# Side-chain replacements in a nanobody against an ArsC/Spx/MgsR family protein

The target is an ArsC/Spx/MgsR family protein from Maridesulfovibrio sp.

Target sequence: MDFTIRHIVKETPTKDEFLAWQKIAGVDKKKFVNTNGKKYKDMGLKETIDAMSDAELFELISADGMLVKRPILVNDDFVLIGFKLKEWEERF

Starting nanobody, numbered sequentially along the chain: EVQLVESGGGQVETGGSLRLSCQASGSTSSIFDMAWFRQRPGKEREFVATIRASDGSTTYGSSVKGRFTISRDNAKSTVYLQMNSLKPEDTAVYYCYALTARGASWGQGTQVTVSS

Predicted structure:
Amino acid sequence: MDFTIRHIVKETPTKDEFLAWQKIAGVDKKKFVNTNGKKYKDMGLKETIDAMSDAELFELISADGMLVKRPILVNDDFVLIGFKLKEWEERF
Amino acid sequence: EVQLVESGGGQVETGGSLRLSCQASGSTSSIFDMAWFRQRPGKEREFVATIRASDGSTTYGSSVKGRFTISRDNAKSTVYLQMNSLKPEDTAVYYCYALTARGASWGQGTQVTVSS
Repeated sequence: MDFTIRHIVKETPTKDEFLAWQKIAGVDKKKFVNTNGKKYKDMGLKETIDAMSDAELFELISADGMLVKRPILVNDDFVLIGFKLKEWEERF
Repeated sequence: EVQLVESGGGQVETGGSLRLSCQASGSTSSIFDMAWFRQRPGKEREFVATIRASDGSTTYGSSVKGRFTISRDNAKSTVYLQMNSLKPEDTAVYYCYALTARGASWGQGTQVTVSS
């Protein structure tokens, strides 16, 4: 079993890492965002995020790890975002 | 960083019009979006309209769609909110907003009061 675990606040992923992971996972940009957090709400992001490009959003959340959805599991073949027991069981 | 200053608020009768302006200064080339939010007395801040810096596309809150128009003058780093067919429910403090990679910047707010 091979995967990478990162402390998102201490080692926030870069814009380029998010772009690469998005390509692997095949998901919408918003899957990487912690939408339940106070910072997301206080920034008014819910109302403005759809107007942003993927690159702009990833630049924003790479600068502030508190905006990043966690955990993120990265493997050569897949990326899992957030804890979803069923998805993890299917991979292991 | 970006500083935002609103102007154009005031009092107007129901059915009237007002135009708000917001002047951005500082690192204005880094702005992804500019927007207007408002806060009615005793209510949470709510979205009004946004304009995308890259292509000028706009989005409106359901309560203002068809009555309000957001626009931008890129040469002056200024965003406008044209408010038509105003209702007493539009009475609020209106805040200018800019979003960059460093986060959100908010203006000080400008009061709009719509009398019946």

All structures and effects on binding are computed predictions, presumably reasonable estimates but not measurements.

## Trial 1: tyrosine in place of Phe32, arginine in place of Leu99

In the starting binder, Phe32 of CDR1 rests against target Met52 and Glu56, and Leu99 of CDR3 also meets Met52. With both replaced, predicted affinity falls sharply. No reliable pose emerges. A charge beside the nonpolar methionine may be costly, but the two effects cannot be separated.

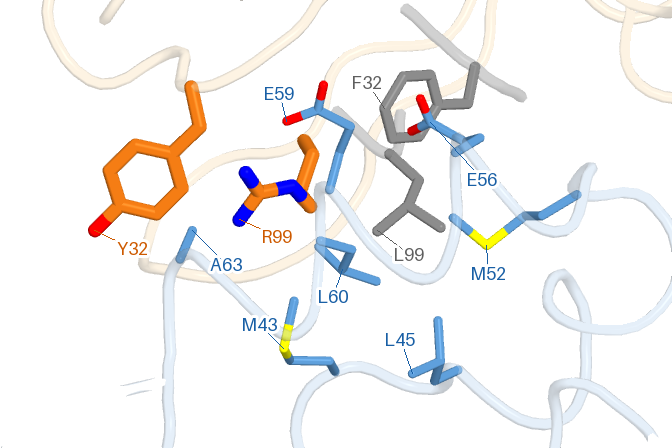
Tyrosine in place of Phe32 and arginine in place of Leu99, with old side chains gray, new ones orange, and target residues, including Met52, Glu56 and Glu59, blue. Throughout, dashed lines are the polar contacts of just the one model drawn; the text goes by what most predictions agree on, which may be fewer bonds.

## Trial 2: isoleucine in place of Ala104

The binder's Ala104, in CDR3, lies against target Met43. Isoleucine here is computed to be strongly unfavorable, and the binder cannot be placed with confidence. The branched side chain may fit poorly among its present neighbors.

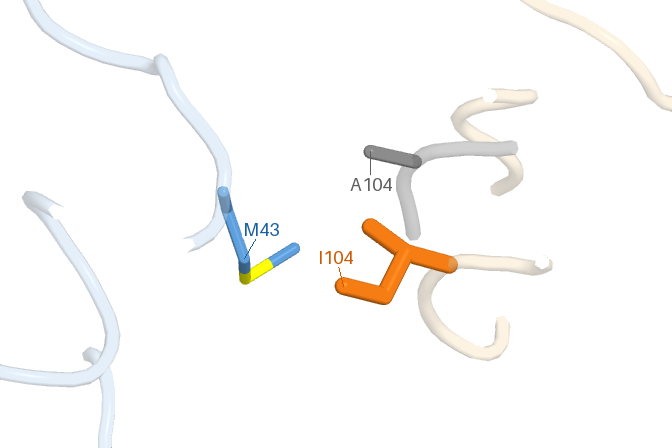
Isoleucine in place of Ala104, beside target Met43.

## Trial 3: methionine in place of Asp33

Asp33 in CDR1 only grazes target Thr48, Ala51 and Met52. With methionine the modelled interface improves greatly, and this variant becomes the working design. Met33 packs against all three residues, and binder Phe37 gains contact with Thr48. The likely reason is that a flexible, nonpolar side chain fills a largely nonpolar patch where a carboxylate would be costly to bury.

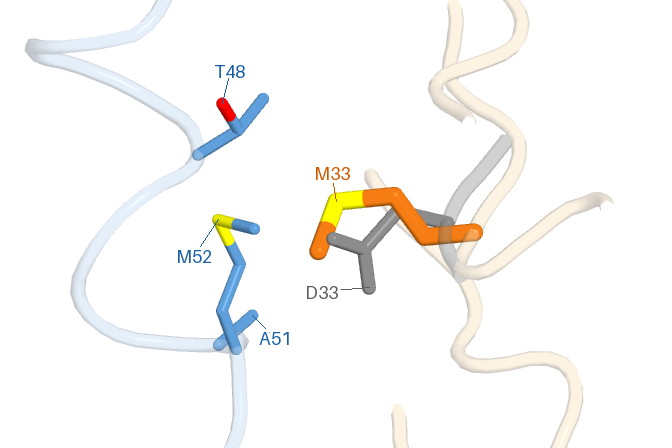
Methionine in place of Asp33, with target Thr48, Ala51 and Met52.

## Trial 4: tryptophan, alanine, aspartate and leucine in place of Phe32, Arg52, Tyr97 and Ala101, respectively

Binder Phe32 now touches target Met52, Glu56 and Glu59. Arg52 in CDR2 hydrogen-bonds to the target's Ala51 backbone and forms a salt bridge with Glu56. In CDR3, Tyr97 packs against and hydrogen-bonds to target Met43 and Thr48, while Ala101 meets Glu59.

The variant is predicted to bind far worse and has no dependable pose. Losing the arginine and tyrosine contacts is a plausible cause, though no single replacement can be blamed.

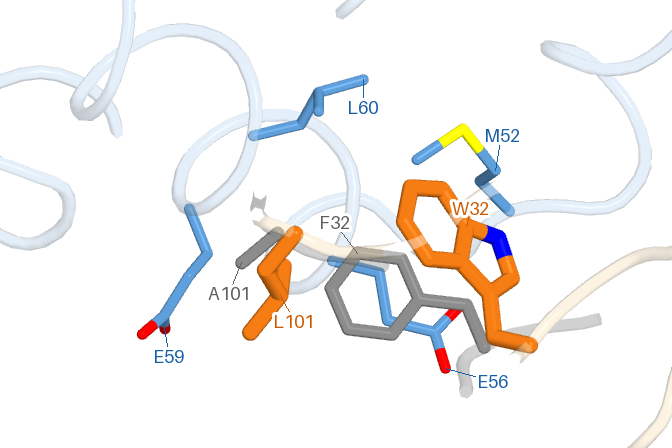
Tryptophan in place of Phe32 and leucine in place of Ala101, with target Met52, Glu56, Glu59 and Leu60.

## Trial 5: leucine in place of Ala101

Here only binder Ala101, which sits against target Glu59, is replaced. Predicted affinity falls. Leucine keeps that contact and also reaches target Leu60, so added contact need not mean a better fit. Nonpolar bulk may hinder solvation of the glutamate.

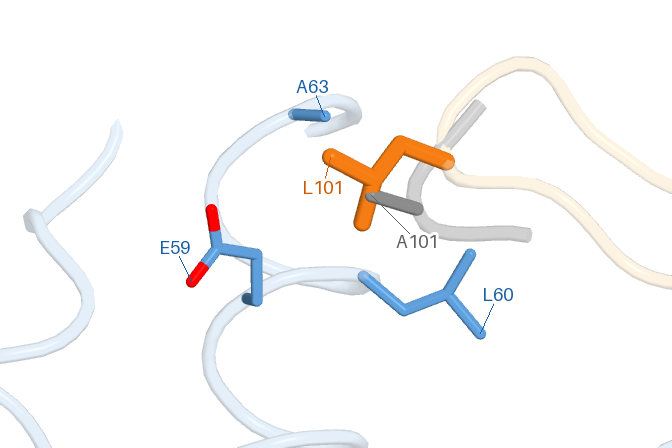
Leucine in place of Ala101, with target Glu59, Leu60 and Ala63.

## Trial 6: isoleucine in place of Ala104

This replacement recurs in the binder carrying Met33, where Ala104 still touches target Met43. The modelled interface deteriorates markedly. Isoleucine finds no partner beyond Met43, and although binder Phe37 gains target Gly44, Met33 loses target Met52. In these surroundings, the extra bulk may disturb packing elsewhere.

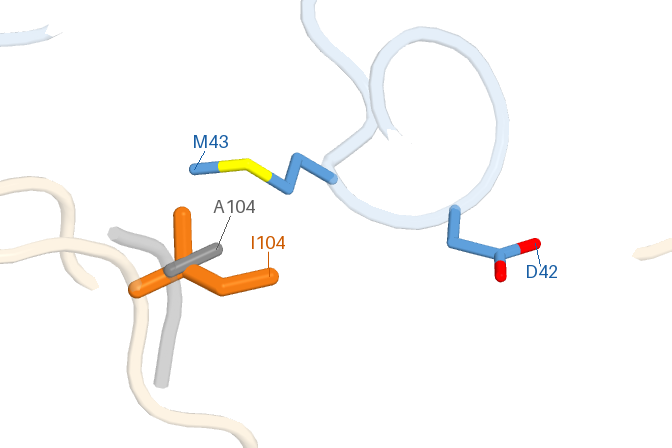
Isoleucine in place of Ala104, with target Asp42 and Met43.

## Trial 7: methionine in place of Ala101

Binder Ala101, next to target Glu59, gives way to a long, unbranched side chain. The result is computed to be unfavorable. Methionine packs only against Glu59, and binder Met33 loses target Met52. Together with the leucine result, this suggests that the position suits a small residue.

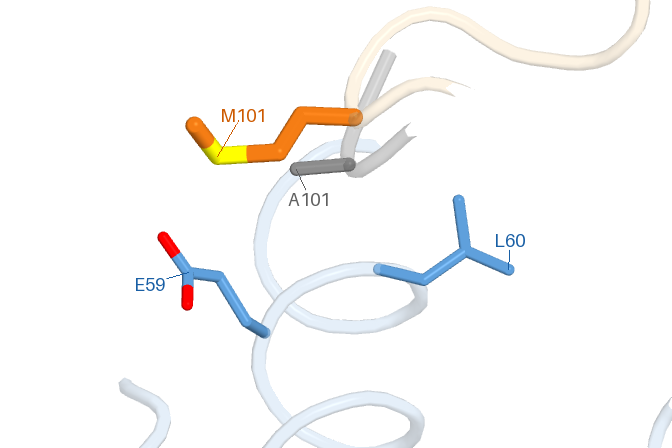
Methionine in place of Ala101, with target Glu59 and Leu60.

## Trial 8: leucine in place of Gly103

Gly103 in CDR3 makes only glancing contact with target Met43 and Leu60. With leucine, predicted affinity falls steeply. The new side chain engages neither residue more firmly, and binder Met33 again parts from target Met52. Leucine may unsettle this version of the loop without adding useful packing.

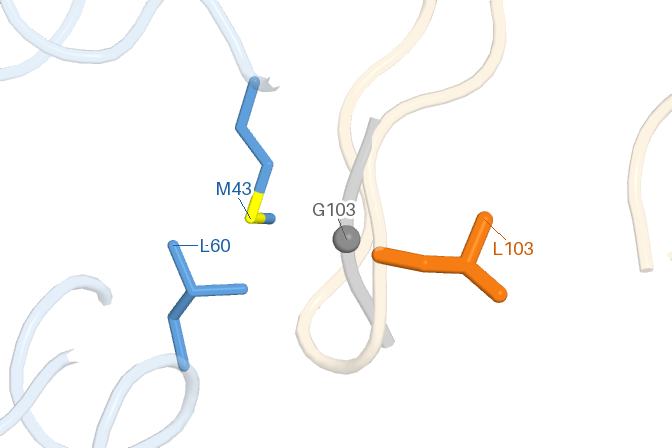
Leucine in place of Gly103, with target Met43 and Leu60.

## Trial 9: arginine in place of Tyr97

Binder Tyr97 lies against target Met43 and Thr48, hydrogen-bonding to the Met43 backbone and to Thr48. The arginine variant is predicted to bind much worse, and its placement is uncertain. Arginine can donate hydrogen bonds, but its flexible, charged chain probably cannot reproduce the packing of an aromatic ring.

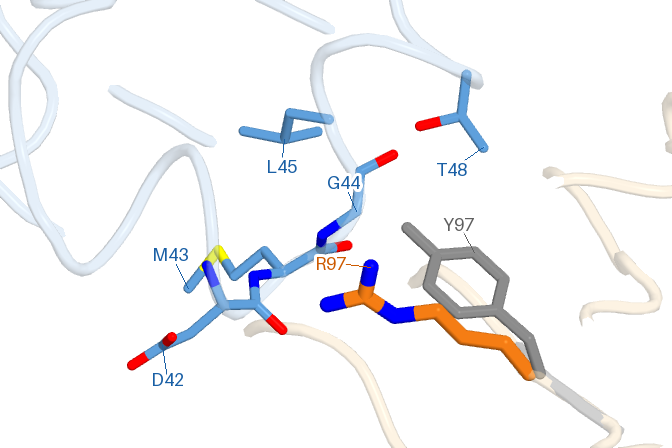
Arginine in place of Tyr97, with the variant laid onto the earlier design's pose near target Met43, Gly44 and Thr48.

## Trial 10: tyrosine in place of Phe32, isoleucine in place of Thr50

Binder Phe32 contacts target Met52, Glu56 and Glu59, while Thr50 in CDR2 scarcely reaches target Thr48 and Ala51. The modelled interface improves, and both replacements enter the working design.

Tyr32 still packs against Met52 and Glu56 and now hydrogen-bonds to Glu59. Ile50 settles against Thr48, a contact that binder Phe37 loses. The hydroxyl, the added nonpolar surface or both may account for the gain. Tyrosine's acceptance here suggests that arginine was the difficulty in trial 1, although the backgrounds differ.

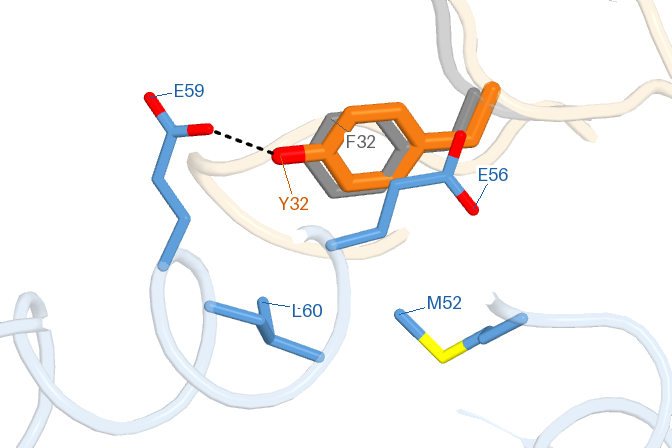
Tyrosine in place of Phe32, with target Met52, Glu56, Glu59 and Leu60.

## Trial 11: tryptophan, glycine, arginine and isoleucine in place of Tyr97, Arg102, Gly103 and Ala104, respectively

All four positions lie in CDR3. Tyr97 holds target Met43 and Thr48, and Ala104 touches Met43. Arg102 brushes target Leu60 and Ala63, as Gly103 does Met43 and Leu60. Predicted affinity rises, and all four replacements are carried forward.

Trp97 keeps the hydrogen bond to the Met43 backbone, gives up the one to Thr48, and packs against target Thr48 and Met52. Ile104 now spans target Met43, Leu45 and Leu60, while Gly102 and Arg103 stay peripheral. In the framework, Phe37 gains target Gly44 and Thr48, and Glu44 forms a salt bridge with target Lys41. Binder Tyr32, Met33 and Arg52 lose packing against target Met52, Thr48 and Ala51, respectively.

Isoleucine alone is strongly unfavorable at position 104, so the accompanying replacements may let it reach this hydrophobic patch. The credit belongs to the combination.

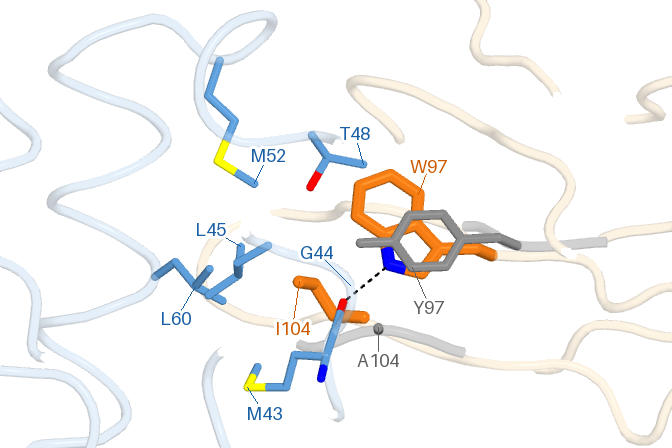
Tryptophan in place of Tyr97 and isoleucine in place of Ala104, with target Met43, Leu45, Thr48, Met52 and Leu60.

## Trial 12: valine in place of Arg52

Binder Arg52 hydrogen-bonds to the target's Ala51 backbone and pairs with Glu56. Valine is computed to be highly unfavorable. It makes no lasting contact, and the pose shifts. Binder Glu44 loses its salt bridge to target Lys41, and binder Trp106 its hydrogen bond to the target's Asp42 backbone. The long, charged arginine therefore seems to help orient the whole nanobody.

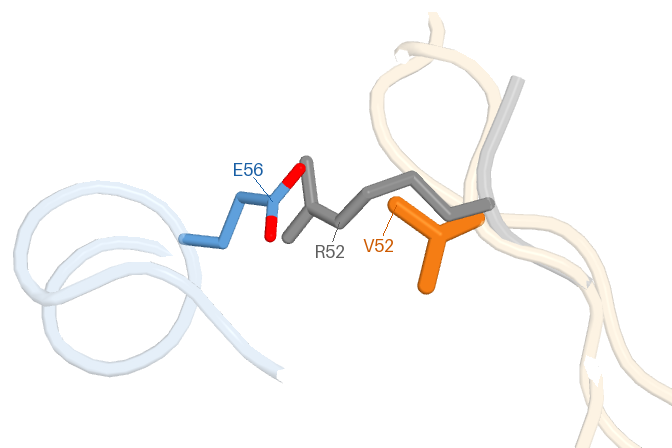
Valine in place of Arg52, with the old binder laid onto the new pose near target Glu56.

## Trial 13: isoleucine in place of Thr28, valine in place of Ala53

Neither Thr28 in CDR1 nor Ala53 in CDR2 touches the target consistently. Predicted affinity stays about level, and the working design is retained. The new side chains also lack stable contacts, which probably explains the indifference.

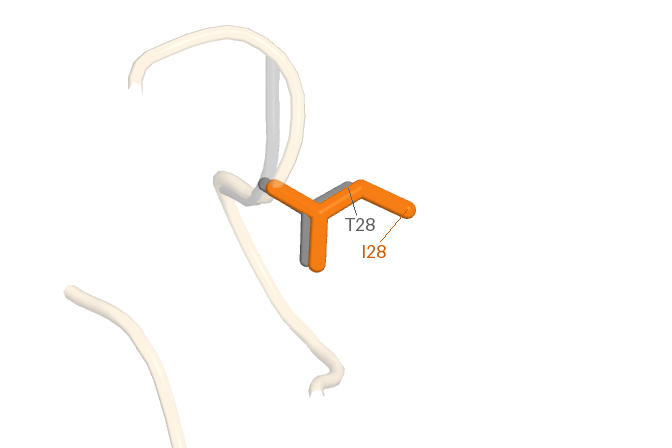
Isoleucine in place of Thr28, with no target residue close enough to draw.

## Trial 14: lysine in place of Arg103

Binder Arg103 only skims target Leu60. The lysine variant is predicted to bind about equally well, so arginine stays. Lysine makes the same faint contact, suggesting that nothing here depends specifically on arginine's guanidinium group.

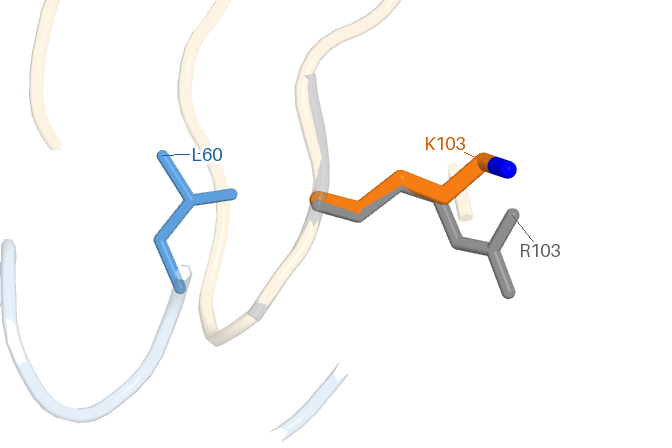
Lysine in place of Arg103, beside target Leu60.

## Trial 15: valine in place of Ala53

Binder Ala53, which has no regular partner on the target, is now replaced alone. The modelled interface is essentially unchanged, and valine is not kept. It too appears to sit outside the contact surface.

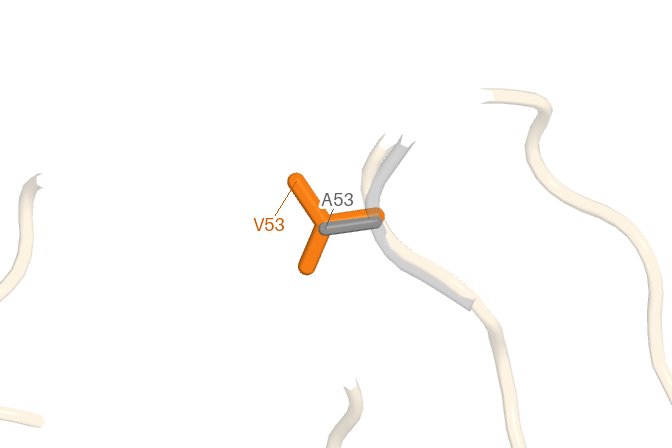
Valine in place of Ala53, with no target residue within drawing range.

## Trial 16: isoleucine in place of Thr28

Binder Thr28, likewise without a stable contact, is also replaced alone. The replacement is computed to be roughly neutral and is not adopted. Isoleucine finds no partner either, so trial 13 apparently conceals no opposing effects.

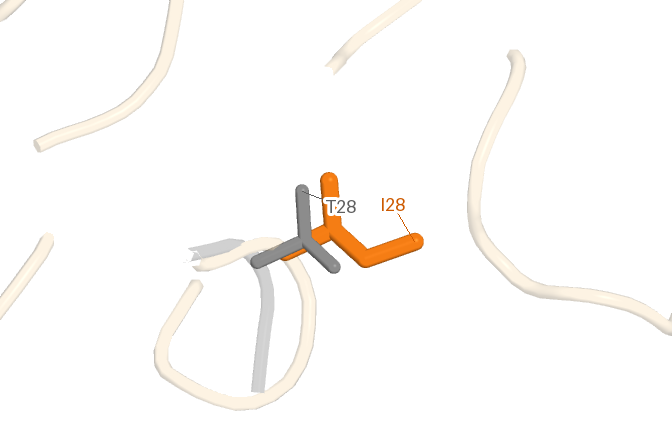
Isoleucine in place of Thr28, with no target residue near enough to show.

## Trial 17: phenylalanine, threonine, arginine and alanine in place of Tyr32, Ile50, Gly102 and Ile104, respectively

These replacements restore four starting residues. Binder Tyr32 contacts target Glu56 and Glu59, Ile50 meets target Thr48, and Ile104 covers target Met43, Leu45 and Leu60. Binder Gly102 lightly touches target Glu59, Leu60 and Ala63. Predicted affinity falls sharply.

Phe32 regains target Met52 but lacks the hydrogen bond to Glu59, Thr50 loses steady contact, Arg102 is peripheral, and Ala104 reaches only Met43. Binder Met33 and Leu99 gain target Thr48 and Leu45, respectively, but Met33 and Trp97 both lose Met52, and the salt bridge to target Lys41 disappears. The loss probably reflects interdependent packing and cannot be assigned to one position.

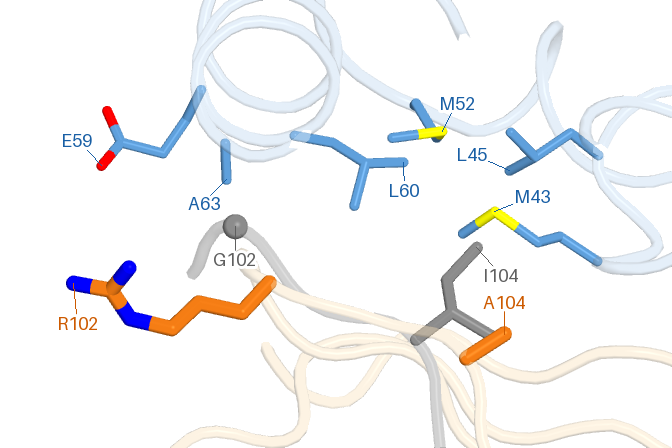
Alanine in place of Ile104 and arginine in place of Gly102, with target Met43, Leu45, Leu60 and Ala63.

## The resulting design

The best design overall comes from trial 11 and is predicted to bind far better than the start, with a confidently modelled interface. It carries Met33 from trial 3, Tyr32 and Ile50 from trial 10, and Trp97, Gly102, Arg103 and Ile104 from trial 11.

Final sequence: EVQLVESGGGQVETGGSLRLSCQASGSTSSIYMMAWFRQRPGKEREFVAIIRASDGSTTYGSSVKGRFTISRDNAKSTVYLQMNSLKPEDTAVYYCWALTAGRISWGQGTQVTVSS

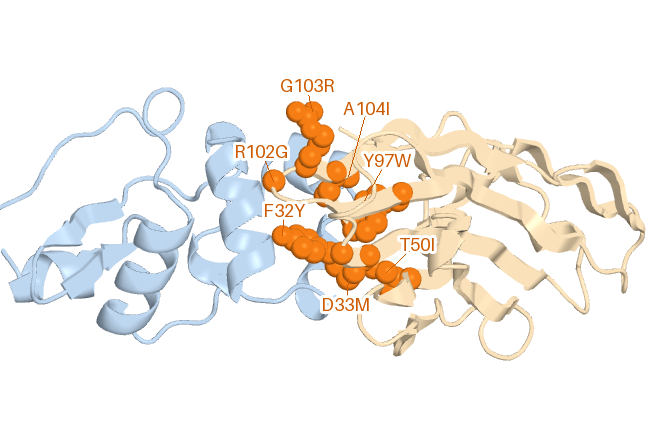
The final complex, with the target pale blue, the binder pale orange, and side chains that differ from the start as orange spheres.

## What the target wants from a binder

The predictions favor nonpolar coverage of target Met43, Leu45, Thr48, Ala51, Met52 and Leu60. The clearest evidence is for methionine at binder position 33, the only gain isolated by a single replacement. The rest of this coverage comes mainly from Ile50, Leu99, an aromatic hydrogen-bond donor at 97, and Ile104, which is favored only alongside the other CDR3 replacements.

Around this core, the predictions favor polar partners: binder Arg52 for target Glu56 and the Ala51 backbone, and probably Tyr32 for target Glu59. The framework also takes part. Its Phe37 and Phe47 pack against the target, its Glu44 pairs with target Lys41, and its Arg45 and Trp106 hydrogen-bond to the target's Asp42 backbone.

Within the binder, the predictions disfavor shortening Arg52, placing a charge at 97 and possibly 99, adding nonpolar bulk at 101, and introducing Leu103 or Ile104 in isolation. The replacements tried at 28 and 53, and lysine in place of Arg103, make little computed difference.